User: The target is a phage protein from Cyclophyllidea.

Target sequence: MIAIQADSDYEAPPKDEVVVIAELQEFGGYWNMNKETAKMLKVDLGQLTSLKLPEAKNEKVWATLLVIAYLRTCLASKKNEWELVVEKAIDWLTNDQGCCDIEALTQRAEAELKKLI

Starting binder sequence: DARRIIRELRRIAQQPDGRDTRRQLRRVLRRARRYVRRNPRARRHLQTAYDFVLIRLIRRRRRRRRRRQ

Folding the sequences together gives this model.
Amino acid sequence: MIAIQADSDYEAPPKDEVVVIAELQEFGGYWNMNKETAKMLKVDLGQLTSLKLPEAKNEKVWATLLVIAYLRTCLASKKNEWELVVEKAIDWLTNDQGCCDIEALTQRAEAELKKLI
Amino acid sequence: DARRIIRELRRIAQQPDGRDTRRQLRRVLRRARRYVRRNPRARRHLQTAYDFVLIRLIRRRRRRRRRRQ
């Protein structure tokens, strides 16, 4: 007998947030501070640009930290899907941008992201 | 050369999801990014190829396809 759990048998929601985030990631590993990124984080671009994160030396670093923070908080249940995306971003932060203590930076970004949501 | 990297990405795209496939993709990405630093004009092609593989893997992990045959 086929025991079909209709709820568990239906596919994931049609909105594919992880794929959208992955497609917008630049090859180097970062995201731009623009309207597309703000839309992904469900905030207004003006809100993003009004925040100050002294540890983020430029807008790309800031946007990248916020996307990582979003993935780790809002999409934590999909970690297996975005692991490679975050690895690429952390490599960029560390090896391209020279950022230290990525854990501390992402924790700051999580705190700032909460202010915007 | 860019063509060799793209061929490797296509080969990885045919593989089942798993630790070996992800490890291979990480290595190829490192090679691709190093190559693009020296050859910026190759960026778009390599990015397209890499993103194709990555998105296939994301979609495979999303589907725990065990009931739809």
């Amino acid at each position: 007998m086929i025991a079909i759990q209709a709820d568990s048998d239906y596919e994931a929601p049609p909105k594919d947030e992880v794929v959208v985030i992955a497609e917008l990631q630049e090859f180097g590993g970062y995201w731009n501070m623009n309207k597309e990124t703000a839309k992904m984080l469900k905030v207004d671009l003006g809100q993003l640009t009004s925040l100050k994160l002294p540890e983020a030396k430029n807008e790309k670093v800031w946007a990248t930290l916020l996307v990582i923070a979003y993935l780790r908080t809002c999409l934590a249940s999909k970690k297996n899907e975005w692991e490679l995306v975050v690895e690429k971003a952390i490599d960029w932060l560390t090896n391209d941008q020279g950022c230290c203590d990525i854990e501390a930076l992402t924790q700051r970004a999580e705190a700032e992201l909460k202010k915007l949501i | 050369d860019a063509r060799r990297i793209i061929r490797e990405l296509r080969r990885i795209a045919q593989q089942p999801d798993g630790r070996d496939t992800r490890r291979q993709l990480r290595r190829v990405l490192r090679r691709a990014r190093r190559y693009v630093r020296r050859n910026p004009r190759a960026r778009r092609h390599l990015q397209t190829a890499y993103d194709f593989v990555l998105i296939r893997l994301i979609r495979r992990r999303r589907r725990r396809r065990r009931r739809r045959q």

All structures and binding effects here are computed, and only experiments could confirm them.

The first candidate is Arg43Thr in the binder's third helix, where the arginine rests against target Phe27. What happens?

Advisor: Predicted affinity rises, making this the running best. Thr43 still touches Phe27, and binder Leu46 joins it, although binder Ile58 leaves target Val18. A smaller side chain may let the helix settle around the aromatic ring.

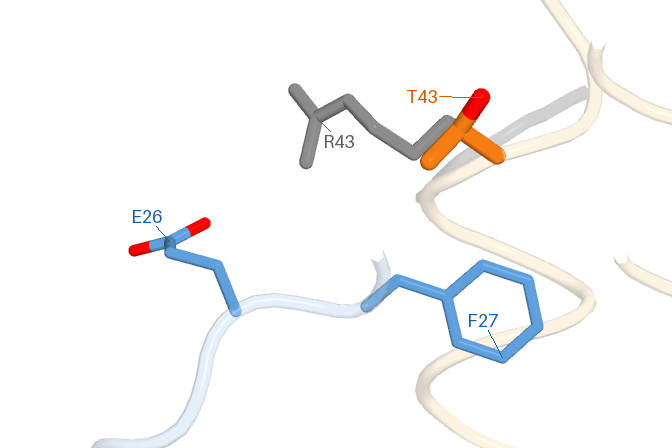
Arg43Thr is shown with the old side chain in gray, the new one in orange, and target Glu26 and Phe27 in blue. Dashes in these pictures mark polar contacts in a single prediction; some don't hold up in repeat predictions, and the text doesn't count them.

User: Binder Leu29, in the second helix, contacts target Phe27 and Lys88. What does Leu29Glu do?

Advisor: It lowers predicted affinity, so leucine stays. Glu29 reaches Lys88 but loses Phe27, which suggests that a carboxylate is a poor substitute for a hydrophobic group beside the ring, even with a lysine nearby.

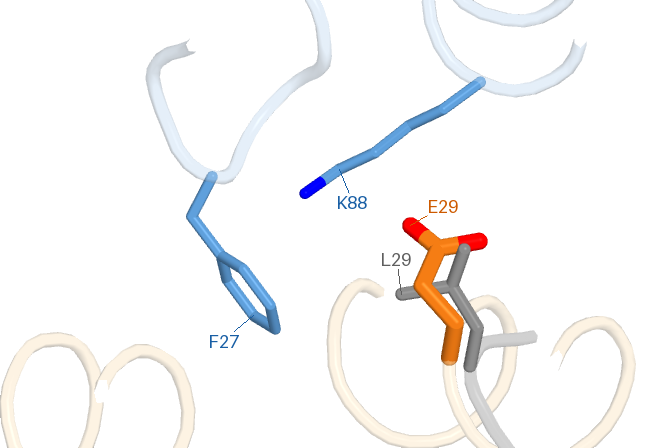
Leu29Glu appears with target Phe27 and Lys88.

User: How about Gln47His in the third helix? That glutamine also lies against target Phe27.

Advisor: Predicted affinity is about the same, and the mutation is not kept. His47 retains Phe27, touches target Glu26 and hydrogen-bonds to the backbone of target Gln25, but the additions bring no evident benefit.

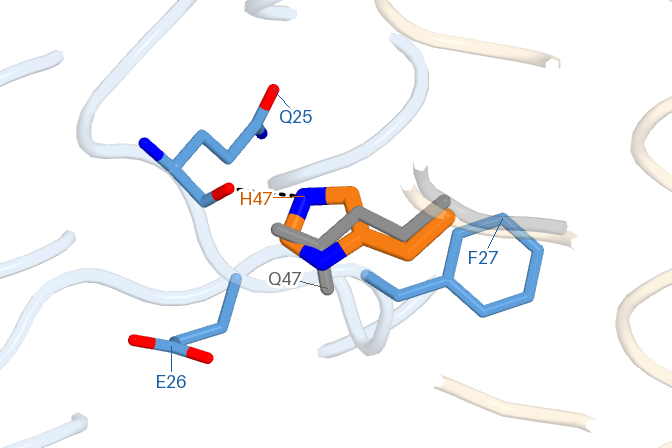
Gln47His is drawn with target Gln25, Glu26 and Phe27.

User: Farther along that helix, binder Arg61 just grazes target Asn80. What comes of Arg61Leu?

Advisor: There is little change in predicted affinity, so Arg61 remains. The leucine meets target Glu81, while binder Arg62 loses its salt bridge to that residue and its proximity to the like-charged target Lys78. These effects may cancel.

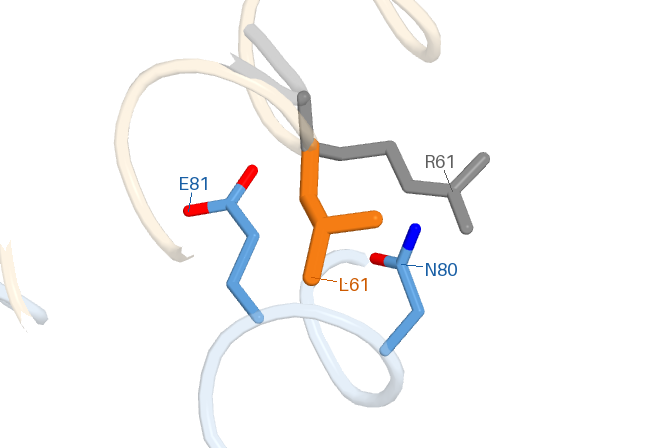
Target Asn80 and Glu81 accompany Arg61Leu.

User: Binder Arg26, in the second helix, forms salt bridges with target Glu83 and Glu87 and leans on Leu84. How does Arg26Ile fare?

Advisor: Predicted affinity falls, and the running best stands. Ile26 touches Glu87 but cannot pair with its charge. A new salt bridge from binder Arg30 to target Asp91 apparently fails to compensate, and binder Arg33 and Leu46 also lose target Phe27.

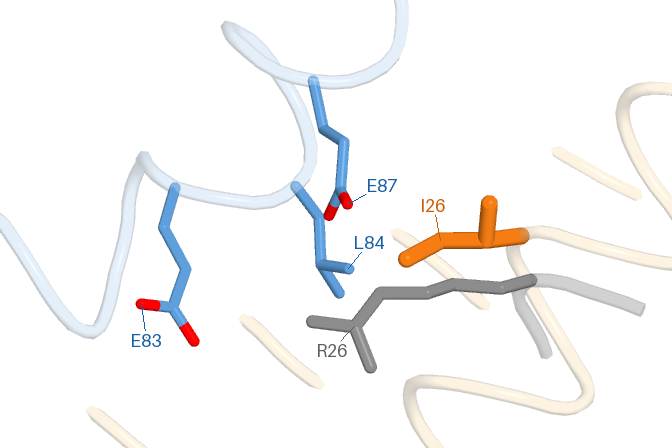
Arg26Ile is shown with target Glu83, Leu84 and Glu87.

User: Next is Tyr50Trp/Arg62His, both in the third helix. The tyrosine touches target Phe27, and the arginine pairs with target Asp16 and Glu81, close to Lys78. What is the result?

Advisor: Predicted affinity holds roughly level, and neither mutation is adopted. Trp50 keeps the aromatic contact. His62 trades the salt bridges for a hydrogen bond to Glu81 and removes the like-charge pairing with Lys78. That may be an even exchange, though the two mutations could also mask each other.

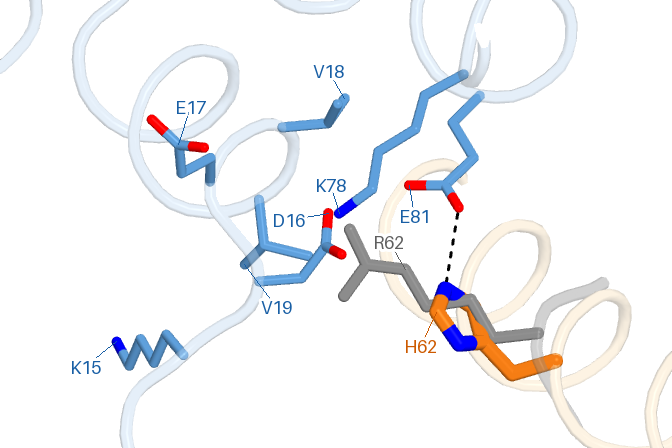
Arg62His appears among target residues including Asp16, Lys78 and Glu81.

User: In the second helix, binder Arg33 contacts target Phe27, hydrogen-bonds to the Gly28 backbone and forms a salt bridge with Asp91. What about Arg33Leu?

Advisor: Predicted affinity rises, and Arg33Leu joins Arg43Thr in the running best. Leu33 keeps Phe27 while giving up the polar interactions. Hydrophobic cover for the ring probably matters more here, and leucine supplies it without the cost of stripping water from a charge.

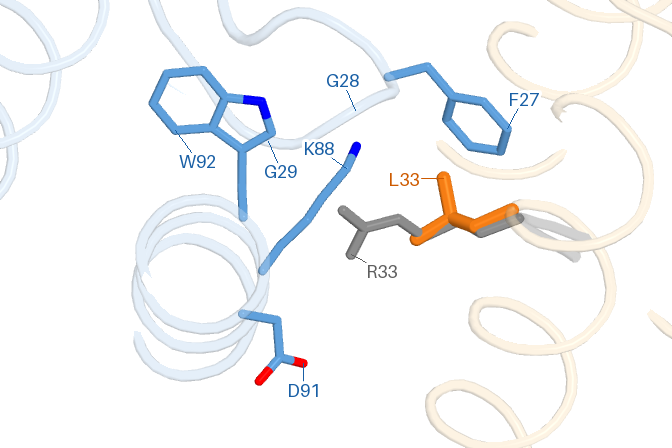
Arg33Leu is drawn with target residues including Phe27, Gly28 and Asp91.

User: Binder Ala32, in the second helix, touches target Phe27, while binder Ile55, in the third, meets target Val19 and Glu23. What does Ala32Ile/Ile55Val do?

Advisor: Predicted affinity falls sharply, and the pair is dropped. The binder cannot be placed reliably, so its new contacts are unknown. Isoleucine might crowd Phe27, or valine might leave a gap at Val19, but neither mutation can be singled out.

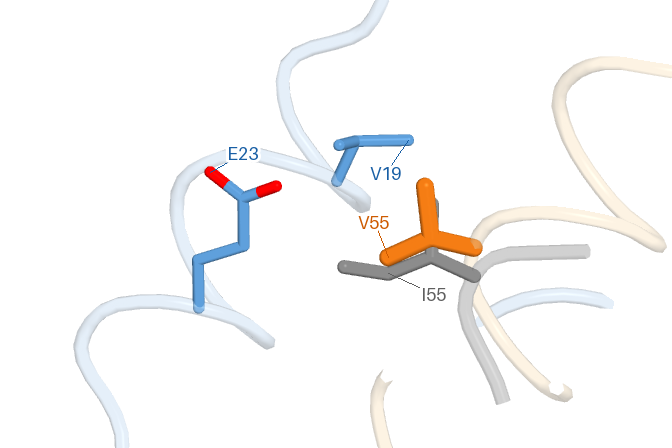
Ile55Val is shown with target Val19 and Glu23.

User: Arg22Leu/Ile55Met changes that same isoleucine, along with a second-helix arginine that pairs with target Glu83, touches Leu84 and hydrogen-bonds to the Asn80 backbone. How does it compare?

Advisor: A large fall in predicted affinity rules it out. Leu22 keeps only Leu84, while Met55 adds target Ala22 to the isoleucine's contacts. Binder Ala32 and Thr43 both lose target Phe27. The missing polar anchor at position 22 is a plausible cause, but methionine may contribute too.

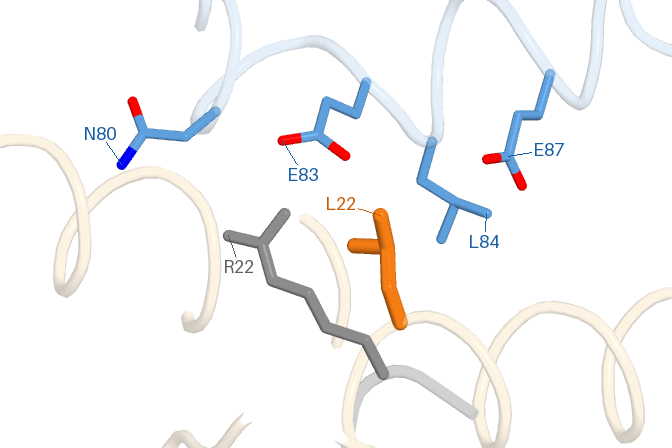
Arg22Leu appears with target Asn80, Glu83, Leu84 and Glu87.

User: Binder Arg19 sits in a loop and makes no lasting contact with the target. What follows from Arg19Glu?

Advisor: Predicted affinity hardly moves, so the arginine stays. Glu19 is also off the interface, which probably explains why reversing the charge is tolerated. Elsewhere, binder Arg65 gains a salt bridge to target Glu81.

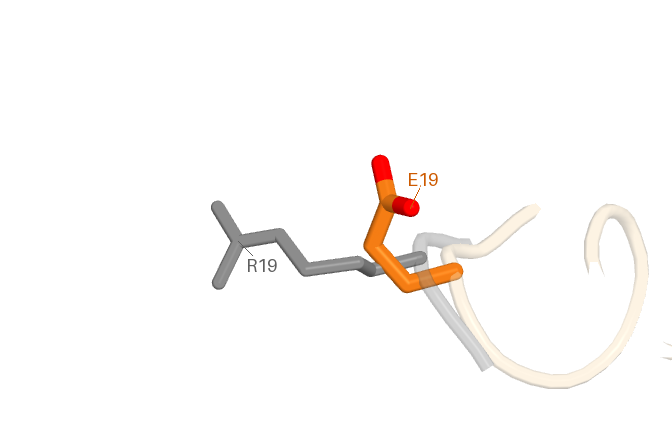
Arg19Glu is shown with no target residue near enough to draw.

User: In the running best, binder Arg26 lies against target Leu84 and pairs with Glu87. What happens with Arg26His?

Advisor: Predicted affinity falls steeply, and the candidate is set aside. His26 hydrogen-bonds to target Asp91 but loses the arginine's partners. Being shorter and mostly neutral, histidine seems unable to replace the salt bridge.

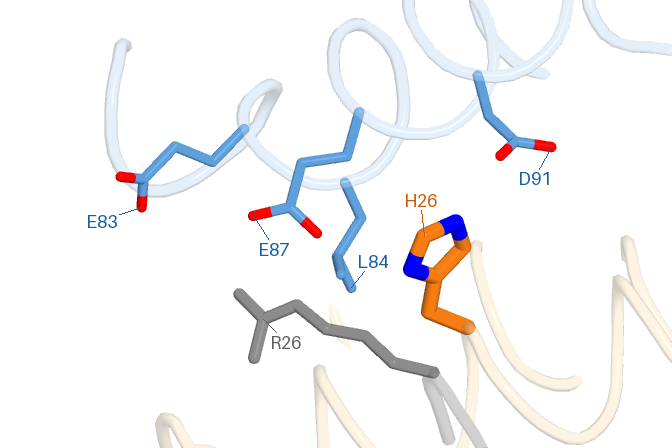
Arg26His is drawn with target Glu83, Leu84, Glu87 and Asp91.

User: Its neighbor, binder Leu25, only brushes target Leu84. What about Leu25Ala?

Advisor: The fall in predicted affinity is large, so Leu25 is retained. Ala25 has no stable target contact, and the binder shifts position. Its Arg22 loses target Asn80, Glu83 and Leu84, while its Arg30 and Arg37 pair with target Glu87 and Asp91, respectively. The leucine may support the helix arrangement that presents the interface.

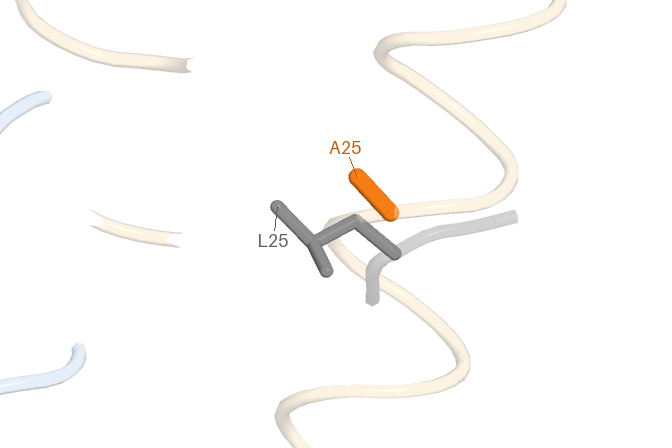
Leu25Ala is shown with the old binder overlaid on the new pose and no target residue close enough to draw.

User: And Arg26Ser, again replacing the arginine that meets target Leu84 and Glu87?

Advisor: This falls far below the running best in predicted affinity and is discarded. Ser26 hydrogen-bonds to Glu87, but the salt bridge and the Leu84 contact are gone. Together with isoleucine and histidine, serine suggests that this position needs both reach and positive charge.

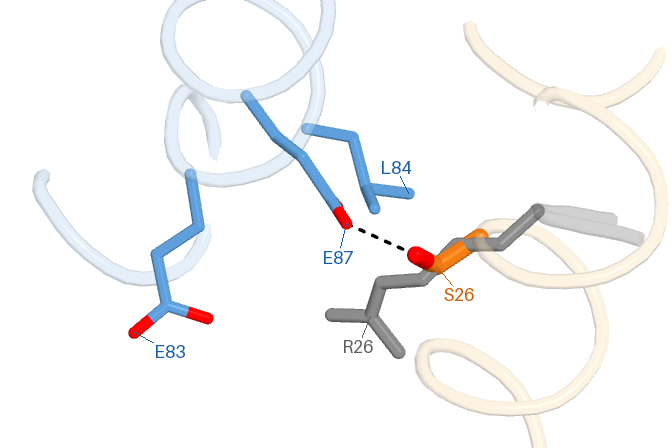
Target Glu83, Leu84 and Glu87 are drawn around Arg26Ser.

User: Binder Ile55 contacts target Val19 and Glu23, and binder Arg62 has salt bridges to target Asp16 and Glu81. How does Ile55Tyr/Arg62Met do?

Advisor: Predicted affinity falls a long way, and neither mutation is kept. No dependable bound arrangement emerges, so contacts cannot explain the result. Tyrosine may be too bulky for the site, but its effect is not separated from that of methionine.

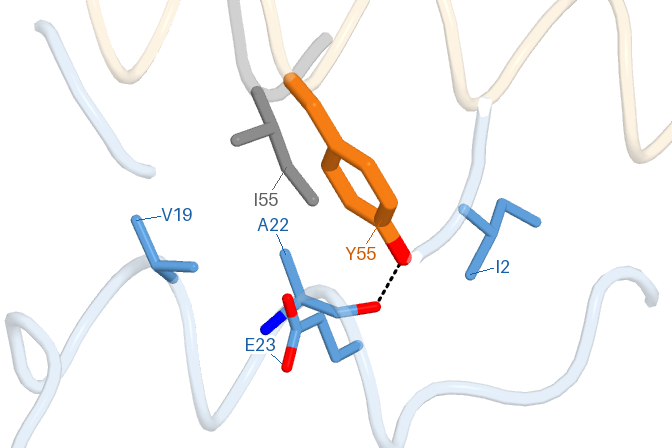
Ile55Tyr appears with target Ile2, Val19, Ala22 and Glu23.

User: Binder Asp51, in the third helix, makes only glancing contact with target Ala22 and Lys88. What is the effect of Asp51Pro?

Advisor: It sharply lowers predicted affinity, so aspartate stays. The modelled complex is too uncertain to supply contacts. Proline lacks the backbone hydrogen that helical bonding needs, and it probably distorts a helix that carries much of the interface.

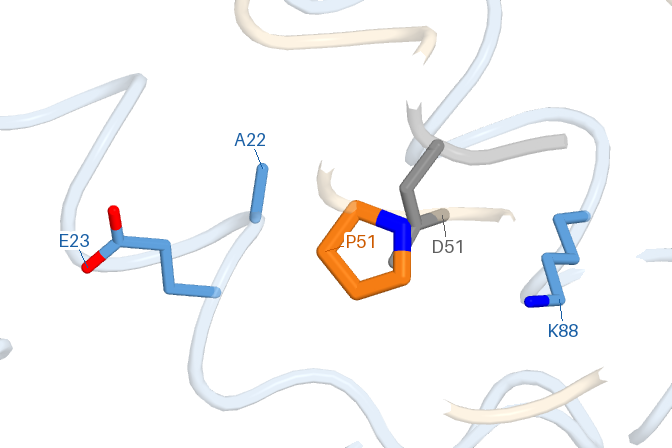
Asp51Pro is shown with target Ala22, Glu23 and Lys88.

User: In the same helix, binder Leu57 has no consistent target contact, while binder Arg62 pairs with target Asp16 and Glu81. What does Leu57Ile/Arg62Ala give?

Advisor: It gives a rise in predicted affinity, and both mutations enter the running best. Ile57 reaches target Leu84, and Ala62 sits against Glu81. Binder Arg22 and Arg26 gain salt bridges to target Glu87 and Asp91, respectively, though some contacts lapse, including that of Arg26 with Leu84. The new hydrophobic contact and rearranged charge pairs may outweigh the losses, but neither mutation alone can take the credit.

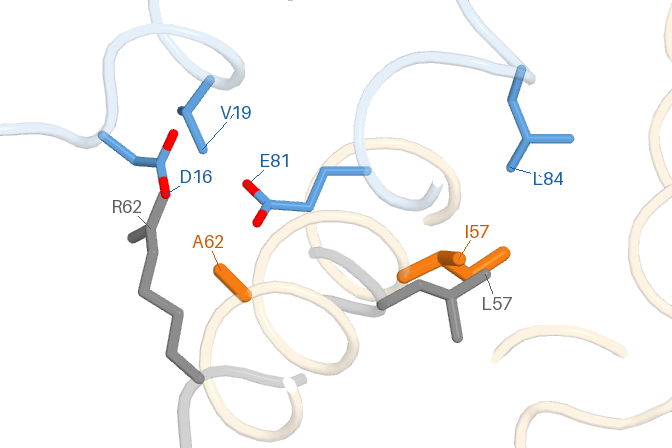
Leu57Ile/Arg62Ala is drawn with target Asp16, Val19, Glu81 and Leu84.

User: Binder Leu33 rests on target Phe27. How does Leu33Asn compare?

Advisor: Predicted affinity falls, leaving leucine in place. Asn33 scarcely reaches the ring, and the salt bridges just gained by binder Arg22 and Arg26 disappear. A short polar side chain probably covers Phe27 poorly, consistent with leucine's earlier advantage over arginine.

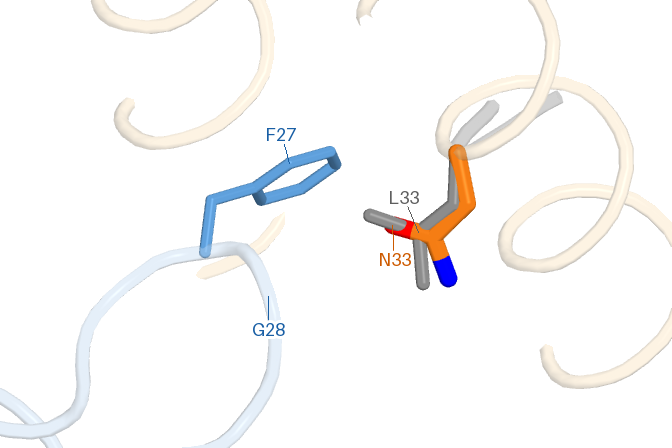
Leu33Asn appears with target Phe27 and Gly28.

User: Binder Ala2 and Asp20, in the first and second helices, have no persistent target contacts. What about Ala2Leu/Asp20Glu?

Advisor: Predicted affinity is essentially unchanged, and the pair is not carried forward. Both new residues stay off the interface. Binder Thr43 regains target Phe27, while the recently gained salt bridges of binder Arg22 and Arg26 vanish again, suggesting that those particular bridges are dispensable.

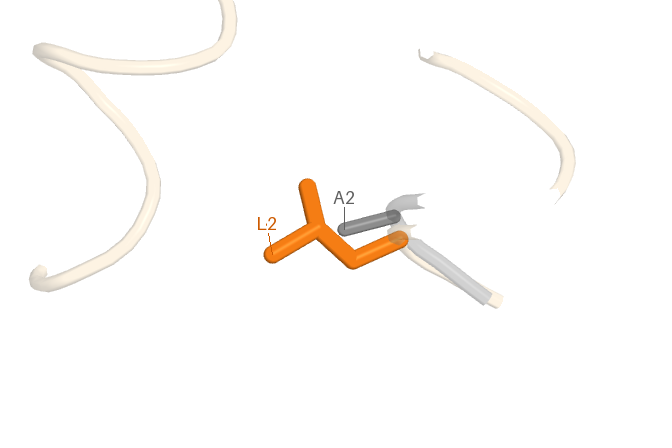
Ala2Leu is shown with no target residue within drawing range.

User: Which design is best overall, and what does this target want from a binder?

Advisor: The best carries Arg33Leu/Arg43Thr/Leu57Ile/Arg62Ala. Its predicted affinity is far above that of the start, and its interface is modelled with confidence.

Final binder sequence: DARRIIRELRRIAQQPDGRDTRRQLRRVLRRALRYVRRNPRATRHLQTAYDFVLIRIIRRRARRRRRRQ

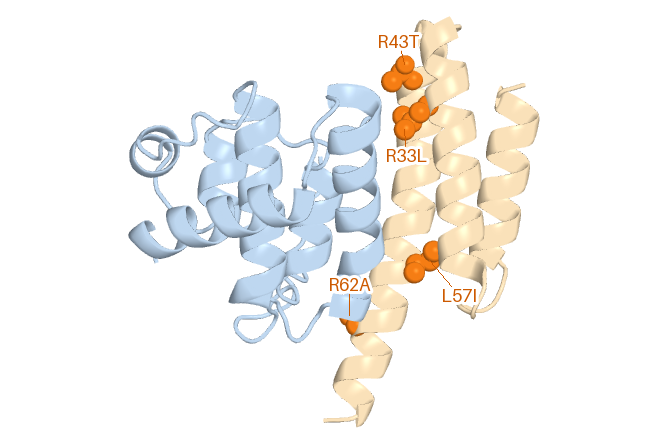
The whole final complex shows the target in pale blue, the binder in pale orange, and side chains that differ from the start as orange spheres.

The predictions favor a largely hydrophobic cradle for target Phe27, formed by binder Leu29, Ala32, Leu33, Val36, Leu46, Gln47 and Tyr50. Leucine does better than the polar or charged alternatives tried at 29 and 33, and threonine does better than arginine at nearby 43.

Facing target Glu83 and Glu87, they favor a long, positive side chain at binder position 26, and possibly at 22. Binder Leu54, Ile55, Ile57 and Ile58 provide aliphatic contacts with target Leu84, Val19 and Val18. Isoleucine is the safest choice at 55, although its replacements all come paired with other mutations. Salt bridges are not equally valuable, since the best design does without those of binder Arg33 and Arg62.

For predicted affinity, the changes to avoid in the binder are making positions 29 or 33 polar, replacing Arg26, trimming Leu25 to alanine and putting proline into the third helix at 51.